# Changing a minibinder against a Nitrospira DUF937 protein

The surface this binder covers is almost entirely helical: leucine, isoleucine, valine and methionine side chains, bordered by glutamines and charged residues. It belongs to a DUF937 domain-containing protein from Nitrospira sp., and the sequence here may be just one domain. The binder is a 71-residue, three-helix minibinder.

Target: MKNVEALGKILQQDLKEGKLTQTRIQEELKSGTFEQTLRGLNPEAGPLLDDIGQEMKNHPNVENLPNLLNGMAGSGR

Starting binder: SNEPNPSPAEAARILKQILLIILSIKVIEDSGEADMEIVAAFDEMIPEEKAKLNRADRAIARAMYDRIPNS

A model of the two together, with the target as the first chain:
Amino acid sequence: MKNVEALGKILQQDLKEGKLTQTRIQEELKSGTFEQTLRGLNPEAGPLLDDIGQEMKNHPNVENLPNLLNGMAGSGR
Amino acid sequence: SNEPNPSPAEAARILKQILLIILSIKVIEDSGEADMEIVAAFDEMIPEEKAKLNRADRAIARAMYDRIPNS
Repeated sequence: MKNVEALGKILQQDLKEGKLTQTRIQEELKSGTFEQTLRGLNPEAGPLLDDIGQEMKNHPNVENLPNLLNGMAGSGR
Repeated sequence: SNEPNPSPAEAARILKQILLIILSIKVIEDSGEADMEIVAAFDEMIPEEKAKLNRADRAIARAMYDRIPNS
């Protein structure tokens, strides 16, 4: 999935540059504020997070799962 | 009902939270500087979030483990 991969690269860069720390990520995931921080630190993360959120909302059952996950890493099976 | 049955909006939020936790683990481990106490804390958060989902949505969360990229 291009959105998840792109988001991962943004996180990777923020960690490398010291904009985020592992402790901060942990605390903000626990408190529910991590997404807000990502959007604020990285304007390009906002659209990625929005698209992911829409896919999760459009995923109320297992029938939508293949479409969500086909954009990630395919299985060989 | 006697078991968790979040609304579709709540389920979507919980699934997004699980995705962010998994992605964070993979990015942190890929950095080569992972703090294993923090990674262990993330590993504990995933079952806690999954416990808020019904069975069908937990299957979706499990599938995300295999499909979020490692790098």

Every complex below is a computer model, and every binding outcome is a prediction drawn from those models. Each candidate is made from, and compared with, the baseline, meaning the best design so far.

## Asp43His/Lys50Met/Ile68Val

Binder Asp43 and Lys50, in helix 2, have no steady contact with the target, while Ile68, in the tail loop, rests on target Val4 and Met72. The trio is a predicted gain for binding and becomes the baseline.

None of the new side chains touches the target consistently. Elsewhere, binder Lys26 reaches target Ala73 and binder Ile60 reaches target Pro60, while binder Ile38 leaves target Thr23. The contacts don't explain the gain, and no single change can be credited.

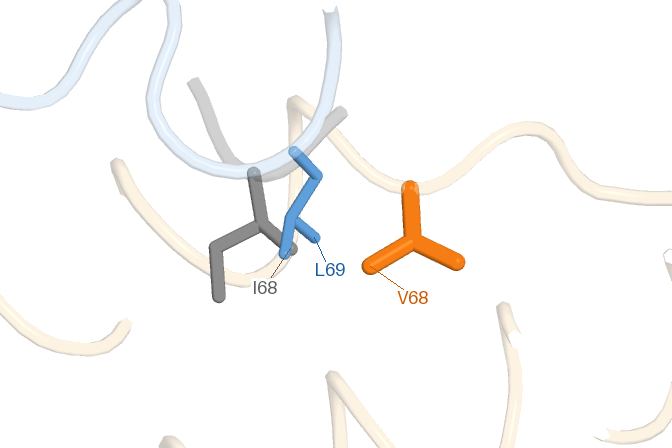
Ile68Val near target Leu69, with the old binder laid onto the new pose; in close-ups the old side chain is gray, the new one orange and target residues blue. Throughout, dashed lines are the polar contacts of just the one model drawn; the text counts only contacts that most of the models share.

## Ala59Ser

Binder Ala59, in helix 3, makes no lasting target contact. Predicted affinity for the Ala59Ser variant stays about the same, so the baseline stands. Serine makes none either, which probably leaves its hydroxyl irrelevant to the interface.

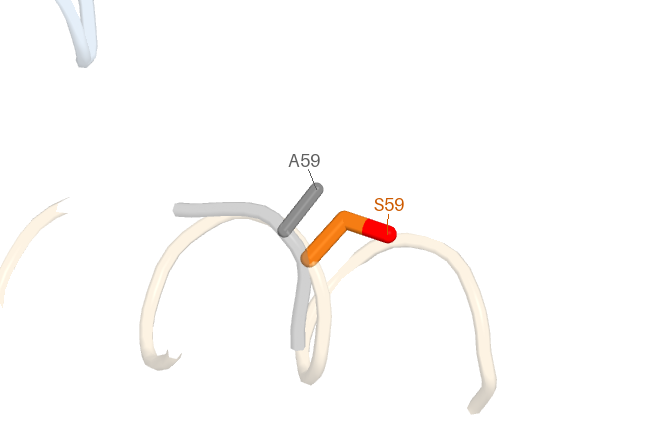
Ala59Ser, with no target residue close enough to draw.

## Ile28Tyr

Binder Ile28, in helix 1, lies against target Gln22. The computed verdict on Ile28Tyr is much worse binding, and it is dropped.

Tyrosine still touches Gln22, but the backbone hydrogen bonds from binder Glu33 and Asp35 to that glutamine disappear, as does binder Lys26's contact with target Ala73. The ring likely needs too much room and pushes the neighboring loop off Gln22.

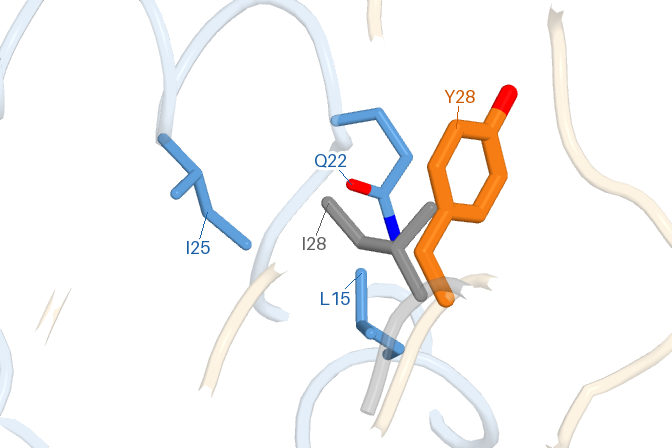
Ile28Tyr with target Leu15, Gln22 and Ile25.

## Val27Thr

Binder Val27, in helix 1, sits on target Gly8, Leu11 and Gln12. After Val27Thr, the binder is expected to hold on about as tightly as the baseline, which stays. Threonine loses Gly8 but keeps the others, presumably because it has nearly valine's shape and this partly polar spot tolerates a hydroxyl.

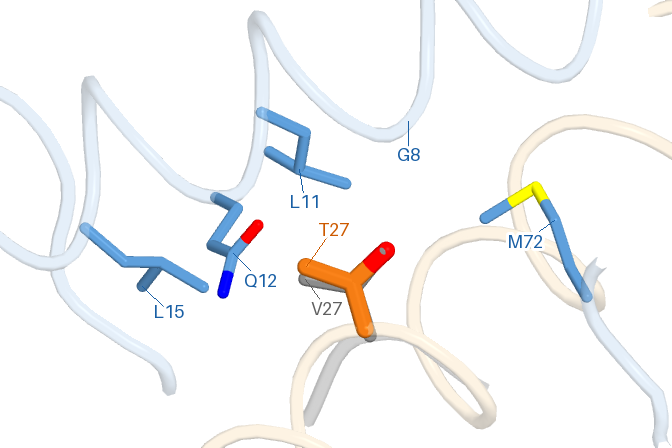
Val27Thr with target Gly8, Leu11, Gln12, Leu15 and Met72.

## Leu15Trp

Binder Leu15, in helix 1, touches only target Met56. With Leu15Trp, the modeled hold on the target tightens, and this change is carried forward.

Tryptophan keeps Met56 and extends to target Pro60 and Val62. Binder Met64 also picks up target Val62 and Pro66, although binder Ile60 gives up Pro60. The broad indole ring probably covers a nonpolar patch that leucine is too small to span.

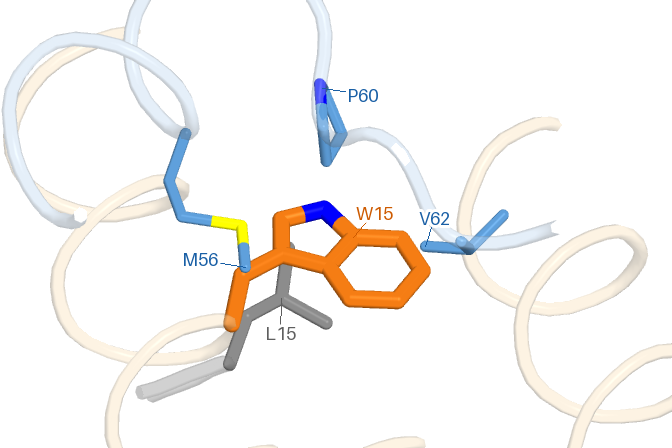
Leu15Trp with target Met56, Pro60 and Val62.

## Leu19Glu

Binder Leu19, midway along helix 1, nestles among target Val4, Ile52, Met56 and Leu65. Predicted binding after Leu19Glu is reduced, so leucine stays.

Glutamate touches just Ile52 and Leu68 of the target, and binder Ala12 and Arg67 lose target Met56 and Pro66, respectively. The likely cost is stripping water from a carboxylate in a greasy pocket with no charged partner.

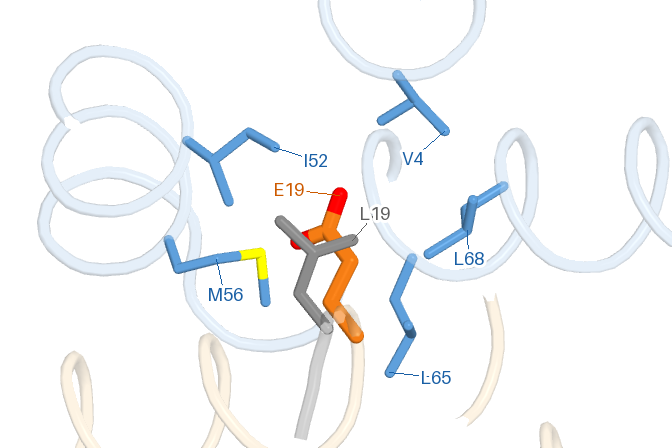
Leu19Glu with target Val4, Ile52, Met56, Leu65 and Leu68.

## Glu33Arg/Phe42Trp

Binder Glu33, in the loop after helix 1, hydrogen-bonds through its backbone to target Gln22. Binder Phe42, in helix 2, leans on target Ile25, Gln26 and Leu29. The pair is a predicted loss for binding and is set aside.

Both new residues keep those contacts. Binder Ile28 gains target Leu15, but binder Lys16 loses its hydrogen bond to the backbone of target Leu49. The larger ring may shift the binder, though the charge reversal could equally be responsible.

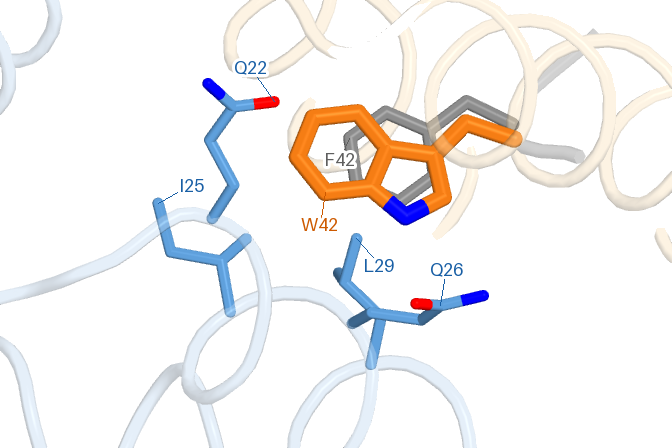
Phe42Trp with target Gln22, Ile25, Gln26 and Leu29.

## Gln17Pro/Asp30Gln

In helix 1, binder Gln17 hydrogen-bonds to the backbone of target Leu29, and binder Asp30 grazes target Met72. Predicted affinity for this variant goes down sharply, and the baseline holds.

Pro17 has no steady contact, and Gln30 only brushes target Gln12, Met72 and Ala73. Contacts shuffle along the helix, with binder Trp15 trading target Val62 for Leu65 and binder Lys16 losing its bond to target Leu49. Proline lacks the amide hydrogen a helix needs, so it is the natural suspect, but neither change is tested alone.

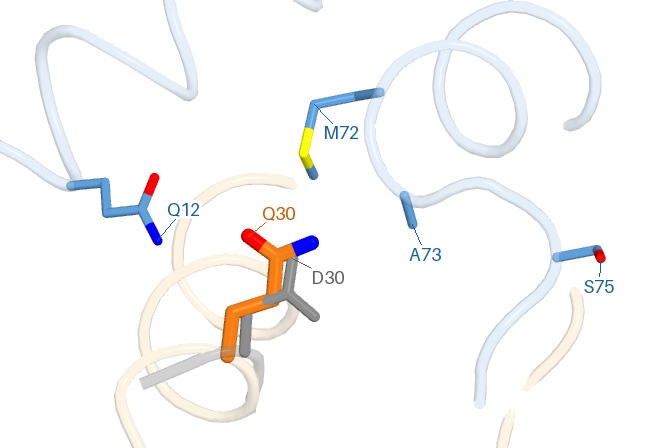
Asp30Gln with target Gln12, Met72, Ala73 and Ser75.

## Asp35Glu

Binder Asp35, in the loop before helix 2, makes a backbone hydrogen bond to target Gln22. The computed verdict on Asp35Glu is steady binding, so it isn't adopted. Glutamate keeps the bond and also rests against Gln22, but the extra contact apparently adds little.

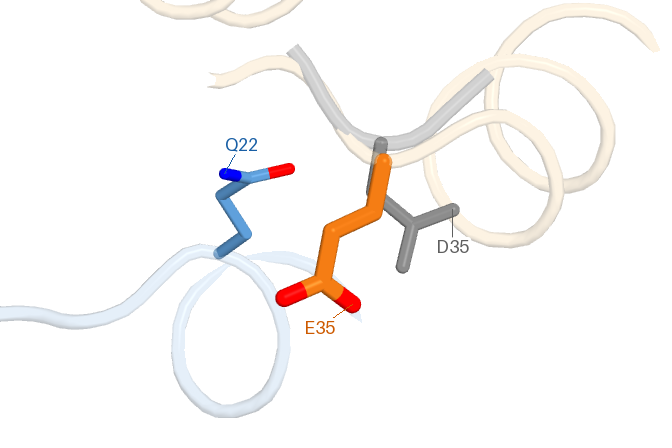
Asp35Glu with target Gln22.

## Glu33Gln

Binder Glu33 is the other loop residue whose backbone bonds to target Gln22. After Glu33Gln, the binder is predicted to grip about as tightly as the baseline, which remains. The bond survives, as suits a main-chain interaction, and the negative charge seems dispensable.

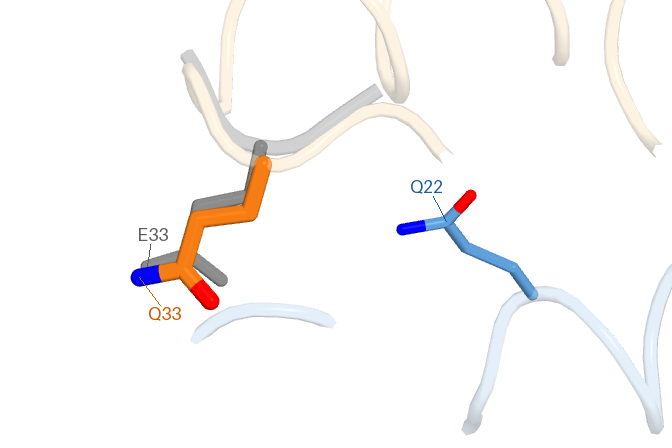
Glu33Gln with target Gln22.

## Gln17Ala/Glu33Ala/Asp35Leu

All three binder residues make hydrogen bonds: Gln17 to the backbone of target Leu29, and Glu33 and Asp35 through their own backbones to target Gln22. With these changes, the modeled hold loosens, and they are discarded.

Both loop bonds persist and Leu35 adds packing on Gln22, but Ala17 has no steady contact. Binder Trp15 and Met64 also lose target Val62. Removing Gln17's bond is a plausible cause, though the less polar loop may contribute.

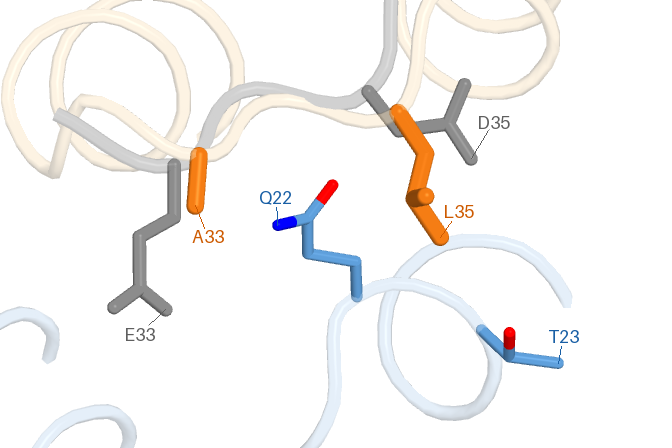
Asp35Leu and Glu33Ala with target Gln22 and Thr23.

## Lys16Phe

Binder Lys16, in helix 1, forms a salt bridge with target Glu35 and a hydrogen bond to the backbone of target Leu49, while sitting near the like charge of target Arg39. Predicted binding after Lys16Phe is essentially unchanged, and lysine stays.

Phenylalanine lies against target Glu35, Leu49 and Ile52, while binder Leu19 loses Ile52. New packing and relief from repulsion may roughly offset the lost polar bonds.

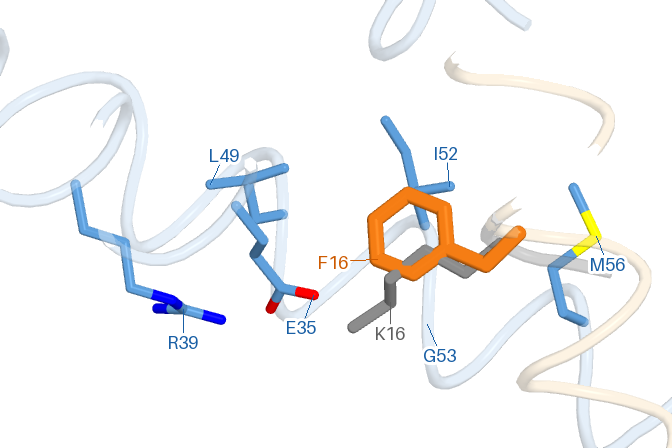
Lys16Phe with target Glu35, Arg39, Leu49, Ile52, Gly53 and Met56.

## Val27Met

Binder Val27 again starts out against target Gly8, Leu11 and Gln12. Val27Met is predicted to be binding-neutral and isn't kept. Methionine retains those partners and adds target Met72, while binder Trp15 loses target Pro60. Taken with the threonine result, this suggests an accommodating site where extra reach earns little.

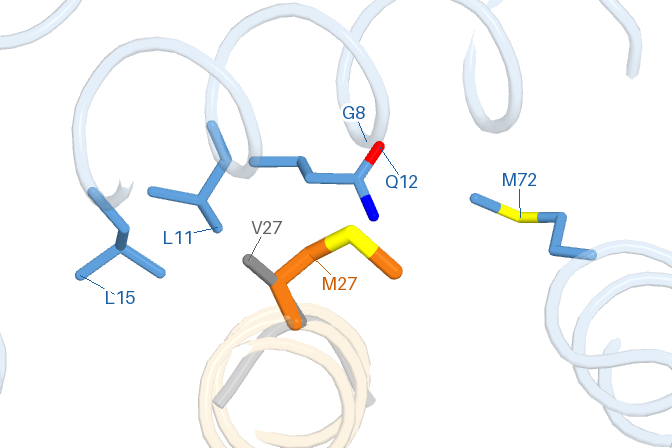
Val27Met with target Gly8, Leu11, Gln12, Leu15 and Met72.

## Met45Gln

Binder Met45, in helix 2, lies across target Leu29 and Lys30. Predicted affinity for the Met45Gln variant stays level, leaving the baseline in place. Glutamine replaces that packing with a hydrogen bond to Leu29's backbone, apparently an even trade.

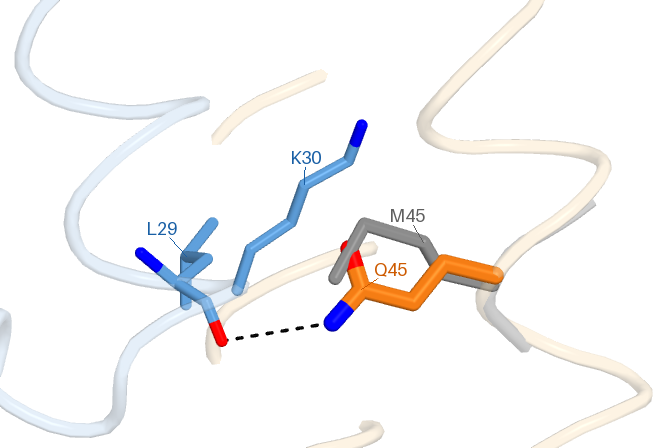
Met45Gln with target Leu29 and Lys30.

## Phe42Leu/Met45Leu

On one face of helix 2, binder Phe42 covers target Ile25, Gln26 and Leu29, and binder Met45 covers target Leu29 and Lys30. The computed verdict is improved binding, and the pair joins the baseline.

Leu42 gives up Ile25 but keeps the rest, and Leu45 keeps methionine's partners. Binder Ile38 and Ala41 now meet target Thr23 and Gln26, respectively, and binder Arg67 hydrogen-bonds to target Asn67. Compact leucines may let helix 2 settle closer, but the credit belongs to the pair.

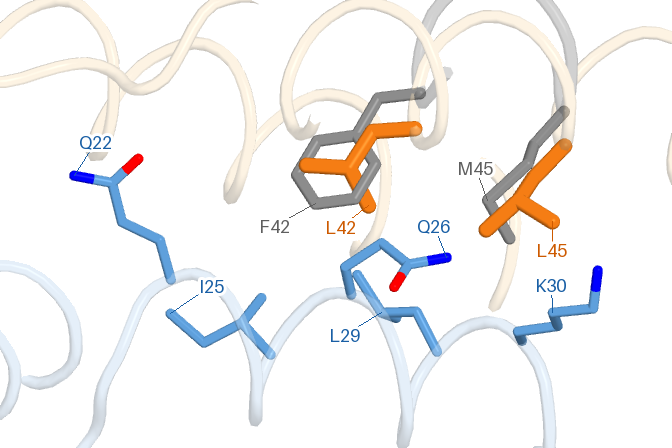
Phe42Leu and Met45Leu with target Gln22, Ile25, Gln26, Leu29 and Lys30.

## Ala41Thr

Binder Ala41, in helix 2, touches target Gln26. After Ala41Thr, the expected hold is about as tight as the baseline's, so alanine remains. Threonine adds a hydrogen bond to Gln26, but binder Ile38 loses target Thr23. A surface hydrogen bond competes with water, which may be why it buys so little.

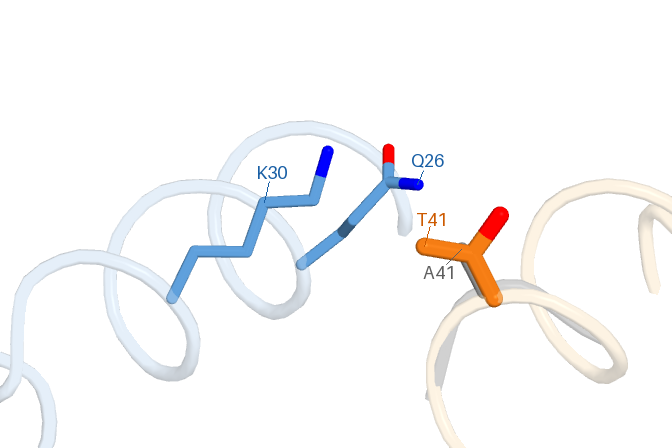
Ala41Thr with target Gln26 and Lys30.

## Ile22Asp/Leu23Met

In helix 1, binder Ile22 only skims target Leu65 and Leu69, while binder Leu23 sits on target Leu7, Gly8 and Met72. With both changes, the predicted hold loosens, and they are not retained.

Asp22 touches Met72, and Met23 trades Met72 for target Val4 and Leu11. Binder Trp15 and Lys26 lose target Val62 and Leu69, respectively. Aspartate forms helices poorly and brings charge into nonpolar surroundings, so it may be the problem, but methionine can't be ruled out.

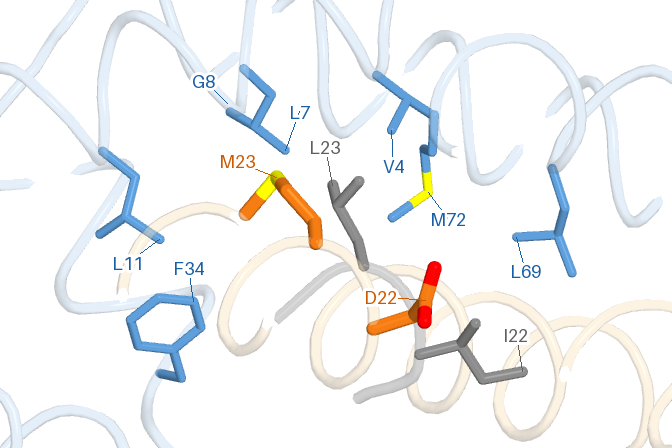
Leu23Met and Ile22Asp with target Val4, Leu7, Gly8, Leu11, Phe34, Leu69 and Met72.

## The final design and what the target wants

The best design carries Leu15Trp/Phe42Leu/Asp43His/Met45Leu/Lys50Met/Ile68Val. It is predicted to bind far better than the start, with a confidently modeled interface.

Final binder: SNEPNPSPAEAARIWKQILLIILSIKVIEDSGEADMEIVAALHELIPEEMAKLNRADRAIARAMYDRVPNS

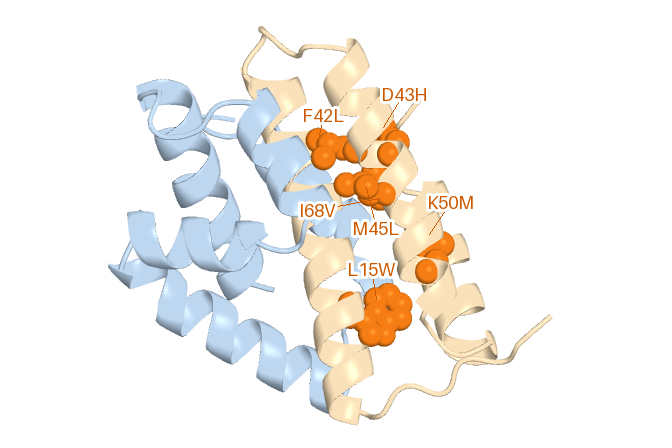
The final complex, target pale blue and binder pale orange, with side chains that differ from the start as orange spheres.

The predictions favor a nonpolar face on binder helix 1: a broad aromatic at 15 over target Met56, Pro60 and Val62, leucine at 19 against target Val4, Ile52 and Met56, and a compact aliphatic residue at 28 beside target Gln22. Binder Leu23 and Met64 extend that nonpolar coverage. On helix 2, they favor leucines at 42 and 45 together, against target Gln26, Leu29 and Lys30.

The polar links to preserve in the models are the binder loop's backbone bonds to target Gln22 and, less certainly, binder Gln17's bond to target Leu29. Binder positions 16, 27, 33, 35, 41 and 59 tolerate the changes tried singly, without predicted benefit.

The predictions argue against a carboxylate at binder position 19 and a bulky ring at 28. Proline at 17, aspartate at 22 and tryptophan at 42 also look risky, though each is seen only alongside another change.